Researcher: This site mixes exposed hydrophobic and aromatic side chains with acidic and basic ones, so a binder must cover greasy surface without stranding charges. The target is a HicB family antitoxin from a Bacteroidota type II toxin-antitoxin system, and the binder is a nanobody, numbered sequentially rather than by an antibody scheme.

Target sequence: MAKNTLQKESNSISLNVQVALFQEDGIWVAYCPALEVSSYGDDEHDAKNAFEEAIGIFLSETERKGTLEKYLLKLGWQLQQKPKPMYNQPHRSLQQNRRLLKKSPRIYNERIAIPVA

Starting nanobody: DVQLQASGGGSVQAGGSLRLSCVASQNISRFPLMGWYRQVPGSQRERVALIAHRRTKYAGSVEGRFTISRDNAKNSIYLQMNNLKPEDSAVYYCRALSLGSYWGQGTQVTVSS

Co-folded model of the target and the binder:
Amino acid sequence: MAKNTLQKESNSISLNVQVALFQEDGIWVAYCPALEVSSYGDDEHDAKNAFEEAIGIFLSETERKGTLEKYLLKLGWQLQQKPKPMYNQPHRSLQQNRRLLKKSPRIYNERIAIPVA
Amino acid sequence: DVQLQASGGGSVQAGGSLRLSCVASQNISRFPLMGWYRQVPGSQRERVALIAHRRTKYAGSVEGRFTISRDNAKNSIYLQMNNLKPEDSAVYYCRALSLGSYWGQGTQVTVSS
């Protein structure tokens, strides 16, 4: 099952999110509703690469500023304490986004782990 | 649905500057891609500038002179247009490419030589 999850560990952040990939106006768009992060490219590969860069910068900047958890909660992510702390986003799934699904997007899971000091 | 209202057009001499604004009726952070387009009578709308979360793109004819930006707190995107030329005269439209394709009302820009 595709899930939107984020887990902070002692020296890393692990993120798994669903991403919609679709064309608009001759441009490939990669969009993550769970985080409201997007990018674009000239083809599918470029768009995926640009999105990965955007999400990496998002994670590193919000962690450095100490704003990541506040941002997640603002977007409706929920902290599940057990068996270990994990944030999840049950309300912004791609399957529930009827307007986006009308774009006939390709859907993939983006998995990113970044180091934190 | 989102409503987009563009403003800031007007008349200016060549070499001048204008700043266009586009305010949205909803939180613009939810739009994967937003942009500015322009149209002269009898032609198709042409893409001028795009902005995603962090990435921007410009038409070659405006690169270095135009700057797109977004301010999520004000639900707005902007187009700063510097060193304007007569060929920049057009009706300018903002667009949101999110969950549908939404267009604002146009704002006229007229650059006299």

Modeller: Every structure and outcome here is computed, and none is measured.

Researcher: What does R54Y+R55Y in CDR2 do?

Modeller: It gives a predicted gain and becomes the incumbent. Binder Arg54 touches target Ile57 and pairs with Glu61; tyrosine gives up that salt bridge but covers Val37, Ala54, Ile57 and Phe58. Binder Tyr55 loses arginine's salt bridge to target Asp46 and rests on Ser39, Tyr40, Ala50 and Glu53. Extra hydrophobic burial may help, but the pose also shifts, and neither substitution can take sole credit.

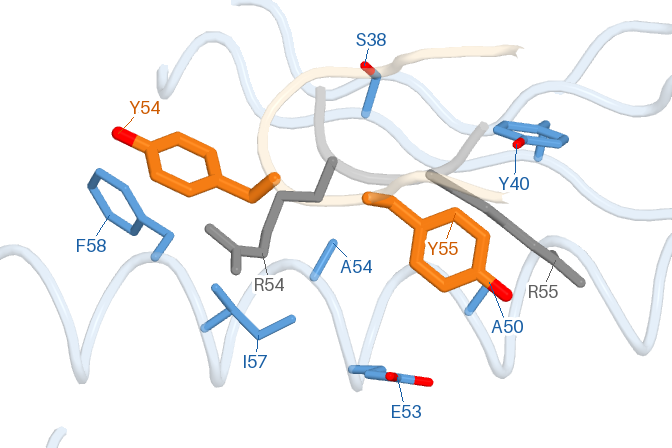
R54Y+R55Y near target Tyr40, Ala50, Ile57 and Phe58, with old side chains gray, new ones orange and target residues blue. These views use one predicted model apiece and draw its polar contacts as dashes; the text counts only contacts that most of the models share.

Researcher: And L33A in CDR1?

Modeller: That is a predicted loss. Binder Leu33 lies against target Tyr40, which alanine hardly reaches, so shortening it probably leaves a gap.

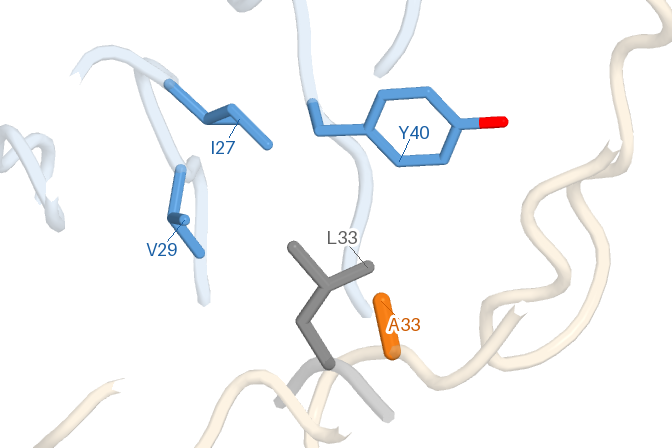
L33A beside target Ile27, Val29 and Tyr40.

Researcher: What about Y55S?

Modeller: The prediction is a loss. Serine gives up the tyrosine's contacts, only grazing target Tyr40, and binder Leu50 loses its hold on that residue too. Hydrogen bonds appear elsewhere, but position 55 seems to need a longer side chain.

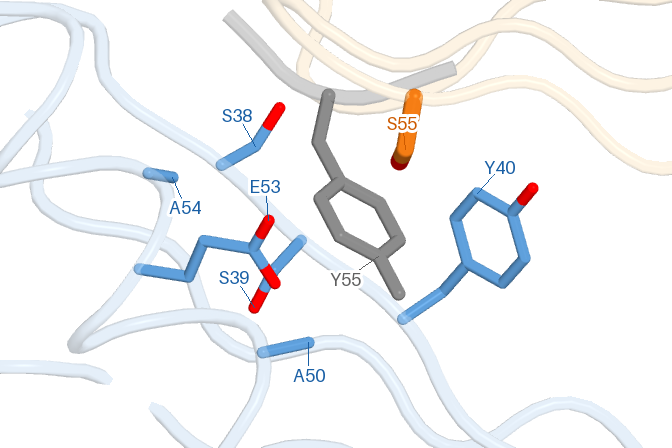
Y55S near target Ser39, Tyr40, Ala50 and Glu53.

Researcher: How does P32F in CDR1 fare?

Modeller: It brings a predicted gain and is carried forward. Binder Pro32 touches target Val29 and Tyr31. Phenylalanine keeps both, along with the backbone hydrogen bond to target Ser38, and extends to Phe22. The ring plausibly covers this hydrophobic strand surface more fully.

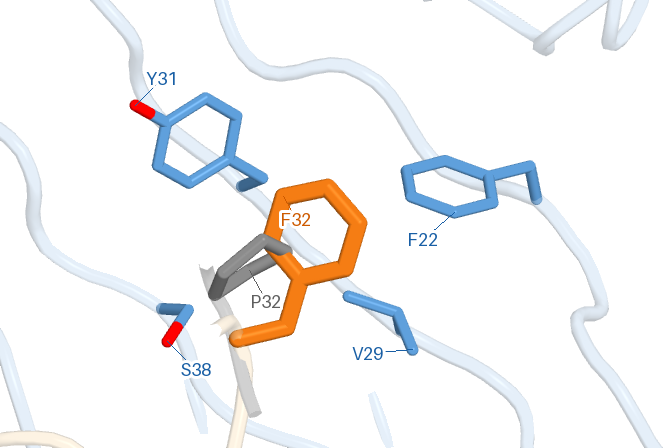
P32F with target Phe22, Val29, Tyr31 and Ser38.

Researcher: What happens with F31L+L99D, in CDR1 and CDR3?

Modeller: A large predicted loss follows. Binder position 31 has no consistent target contact either way. Binder Leu99 nestles against target Phe22, Arg99, Leu100 and Lys103, whereas aspartate only brushes the two basic residues. Lost hydrophobic contact is the likelier cause, though F31L could affect the loop's shape.

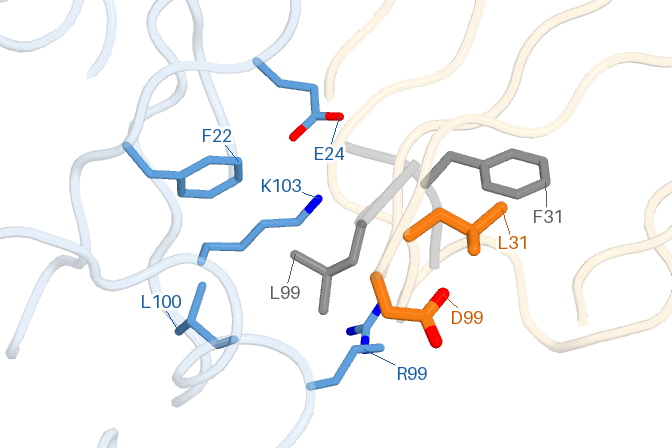
F31L+L99D, with target Phe22, Arg99, Leu100 and Lys103.

Researcher: And L97Y in CDR3?

Modeller: Here the predicted loss is large. Binder Leu97 touches target Glu24 and Ile27. Tyrosine keeps Glu24 and hydrogen-bonds to Asp25, but leaves Ile27, while binder Arg95 loses its bond to the backbone of target Asp25. The ring may disturb this loop, though these changes hardly explain so big a drop.

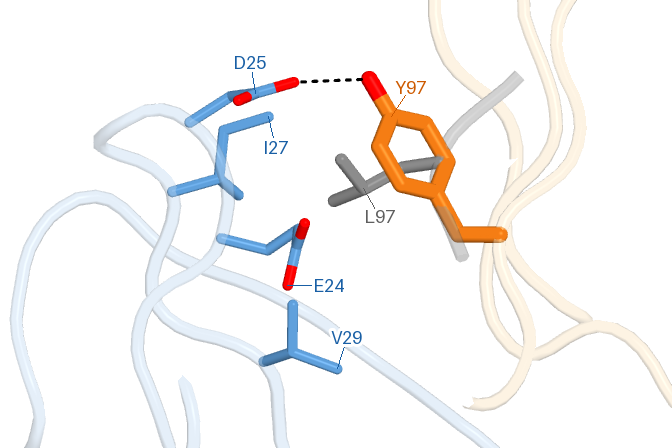
L97Y near target Glu24, Asp25 and Ile27.

Researcher: What does L99F do?

Modeller: It becomes the incumbent, with a predicted gain. Phenylalanine retains leucine's contacts with target Arg99, Leu100 and Lys103 but drops Phe22. A ring can lie well along arginine and lysine side chains, yet the contacts do not account for the improvement.

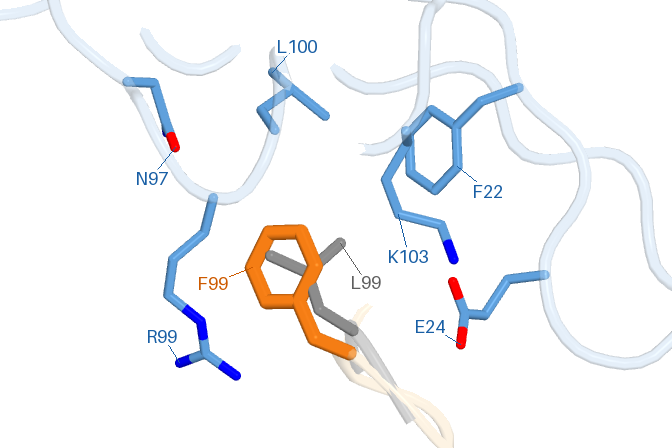
L99F with target Phe22, Arg99, Leu100 and Lys103.

Researcher: How about F32R+L50I+R95I+F99M, across all three CDRs?

Modeller: The result is a large predicted loss, with no reliable binding arrangement from which to read new contacts. Arginine replaces the ring covering target Phe22, Val29 and Tyr31, and R95I removes the charge that pairs with target Asp25. Either could be costly, but the four substitutions cannot be separated.

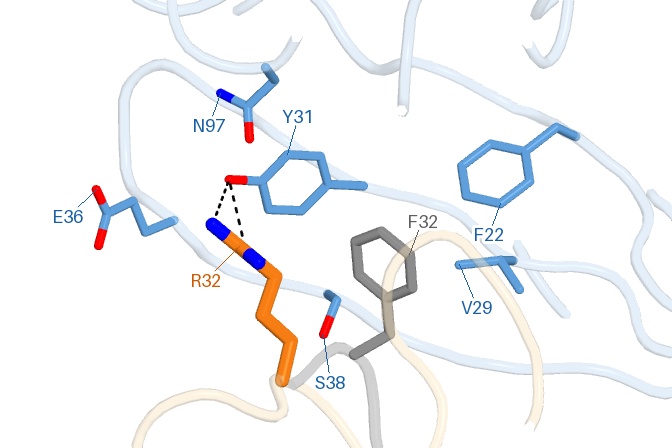
F32R, one of this variant's substitutions, near target Phe22, Val29 and Tyr31.

Researcher: And L33F?

Modeller: It comes out as a predicted loss. Phenylalanine touches target Ile27 and Tyr40 just as leucine does. Elsewhere, binder Leu97 leaves target Ile27, and binder Arg30 comes near the like-charged target Arg99, so the cost may be indirect.

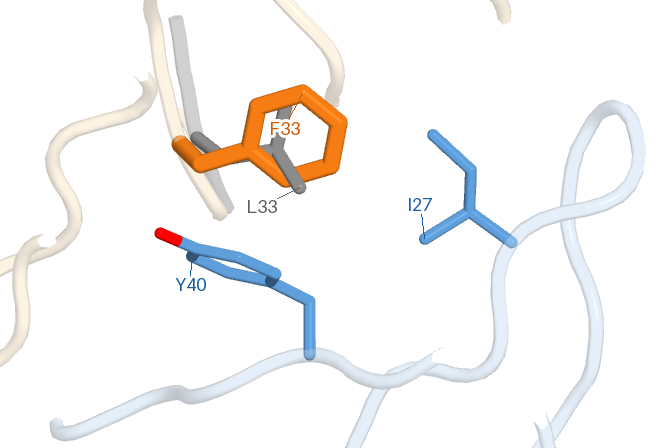
L33F beside target Ile27 and Tyr40.

Researcher: What of R30S+L33F+A52G+Y55R?

Modeller: Together they yield a predicted gain, and all four are kept. Binder Arg55 trades tyrosine's contact with target Glu53 for a salt bridge to Asp46 and backbone hydrogen bonds with Tyr40. Binder Phe33 still touches target Ile27 and Tyr40, Gly52 largely lets go of Tyr40, and position 30 has no lasting contact before or after. Removing binder Arg30 might relieve the repulsion seen with L33F alone, but no substitution is isolated as the cause.

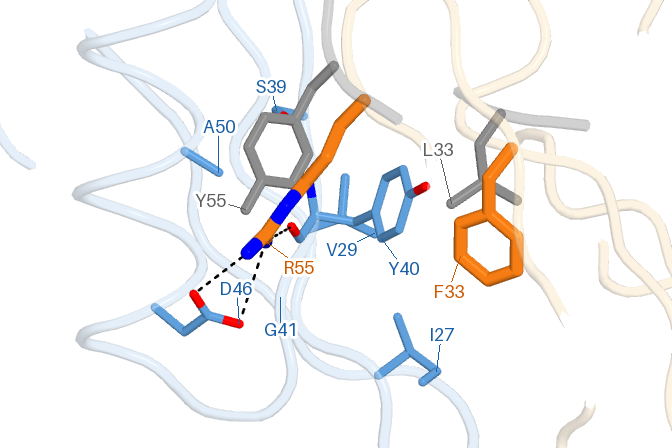
L33F and Y55R from this variant, with target Ile27, Tyr40, Asp46 and Ala50.

Researcher: What follows from L50W+R55L+R95K+G100Y?

Modeller: A predicted loss. Binder Trp50 still touches target Tyr40 but loses leucine's backbone bond to it and the Ile27 contact. Binder Leu55 rests on target Ala50, Glu53 and Ala54, abandoning Tyr40 and Asp46. Binder Lys95 keeps the salt bridge to target Asp25, and Tyr100, like glycine, only skims the target. Binder Lys57 also loses target Tyr40 and Asp42, so a loosened CDR2 is a plausible explanation.

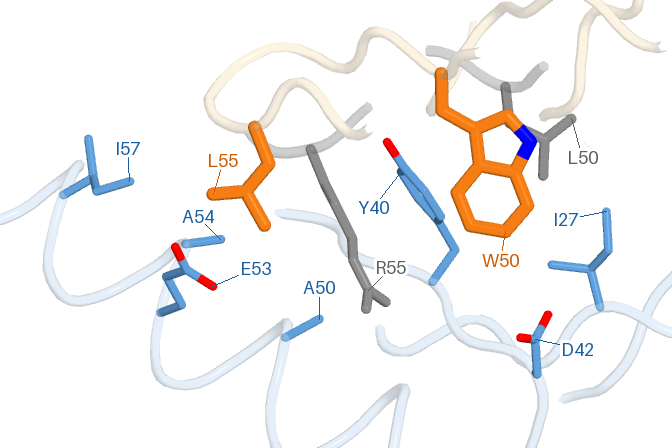
L50W and R55L from this variant, near target Ile27, Tyr40, Asp42 and Ala50.

Researcher: And F99M by itself?

Modeller: The prediction is essentially unchanged, so Phe99 stays. Methionine preserves the contacts with target Arg99 and Leu100 and the backbone bond to Lys103, and adds Tyr31. A flexible hydrophobic chain apparently serves as well here.

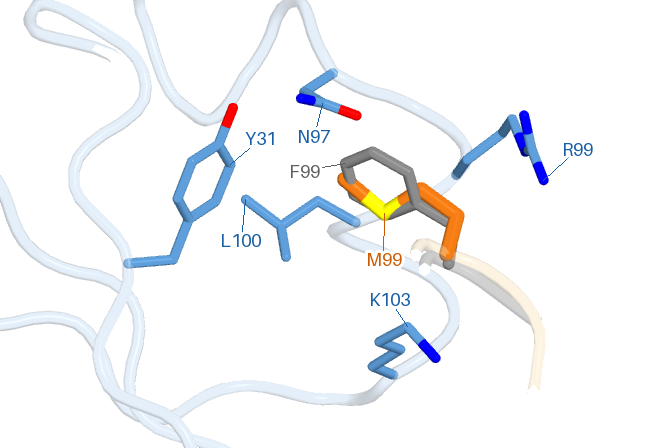
F99M with target Tyr31, Arg99, Leu100 and Lys103.

Researcher: How does F32Y+I51R compare?

Modeller: It shows a predicted loss. Binder Tyr32 touches the same target residues as phenylalanine, and position 51 remains marginal to target Tyr40, but binder Lys57 loses its salt bridge to target Asp46. Burying a hydroxyl or disturbing CDR2 could each be responsible.

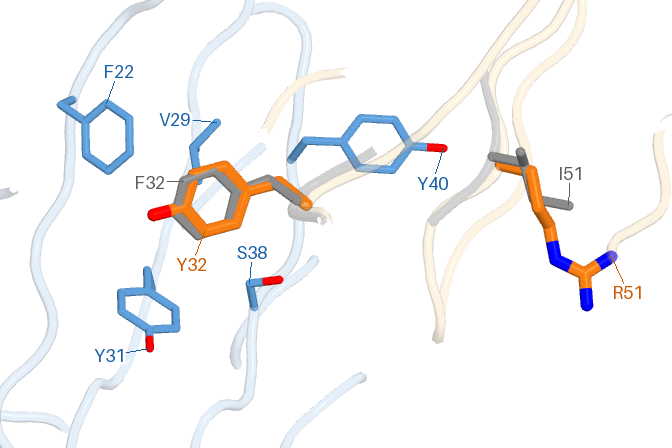
F32Y+I51R near target Phe22, Val29, Tyr31 and Tyr40.

Researcher: What about L50K+L97I?

Modeller: This pair also registers a predicted loss. Binder Lys50 touches target Tyr40 but lacks leucine's backbone bond and its Ile27 contact, while binder Ile97 meets target Glu24 as leucine does. A charge beside hydrophobic surface is the more obvious suspect, though it is not tested alone.

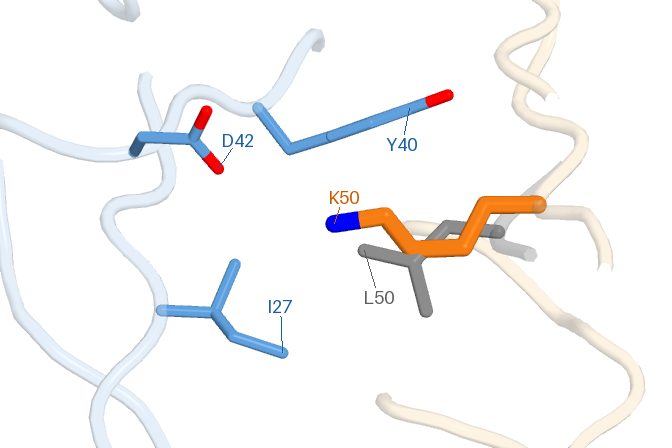
L50K from this variant, with target Ile27, Tyr40 and Asp42.

Researcher: And S98T in CDR3?

Modeller: There is no clear predicted change, and the incumbent stands. Serine and threonine both merely graze target Arg99, so the added methyl probably has little to engage. A new hydrogen bond from binder Ser101 to target Asp25 brings no evident benefit.

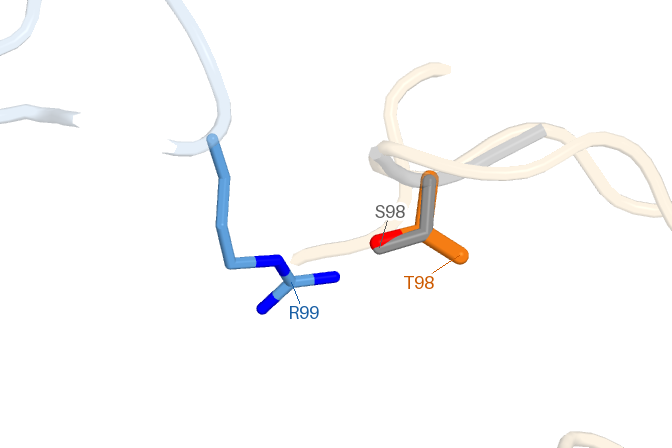
S98T beside target Arg99.

Researcher: What does F99L do?

Modeller: It is predicted to be about level, so it is not adopted. Leucine keeps the contacts with target Arg99 and Leu100 and the backbone bond to Lys103. Phenylalanine's earlier advantage therefore seems to depend on the surrounding sequence.

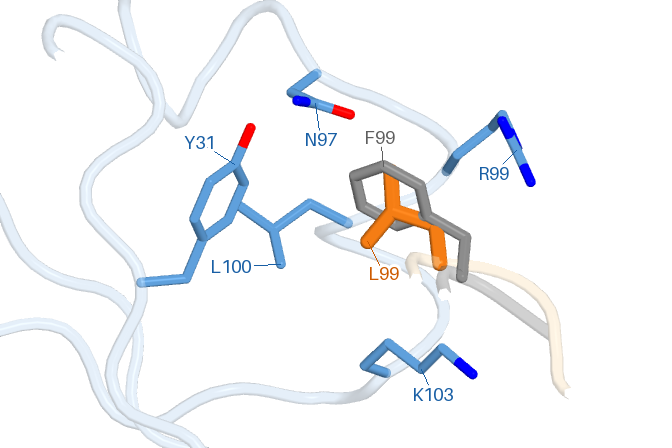
F99L with target Arg99, Leu100 and Lys103.

Researcher: Which design is best overall?

Modeller: The incumbent carrying R30S+P32F+L33F+A52G+R54Y+L99F, with position 55 back to arginine. It shows a large predicted gain over the start, and its interface is modelled with confidence.

Final nanobody: DVQLQASGGGSVQAGGSLRLSCVASQNISSFFFMGWYRQVPGSQRERVALIGHYRTKYAGSVEGRFTISRDNAKNSIYLQMNNLKPEDSAVYYCRALSFGSYWGQGTQVTVSS

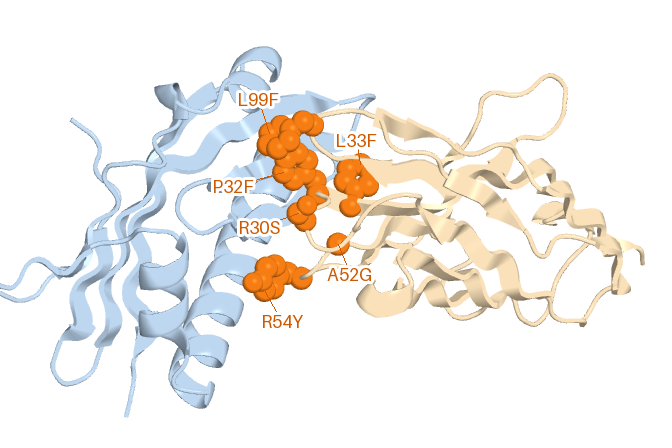
The whole final complex, with the target pale blue, the binder pale orange and side chains that differ from the start as orange spheres.

Researcher: So what does this target want from a binder?

Modeller: The predictions favor hydrophobic cover flanked by positive charge. Binder Phe32 covers target Phe22, Val29 and Tyr31, and binder Tyr54 covers target Val37, Ala54, Ile57 and Phe58. Target Ile27 and Tyr40 suit leucine at binder position 50 and a sizeable hydrophobe at 33, with phenylalanine favored only alongside other substitutions. Binder Arg47, Arg55, Lys57 and Arg95 meet the target's Asp25, Asp42 and Asp46. Leucine suits binder position 97, and 99 accepts phenylalanine, methionine or leucine against target Arg99 and Leu100.

The predictions disfavor small side chains at binder positions 33 and 55, and tyrosine at 97. Charges at 32, 50 or 99 also look best avoided, although that evidence comes only from combined substitutions.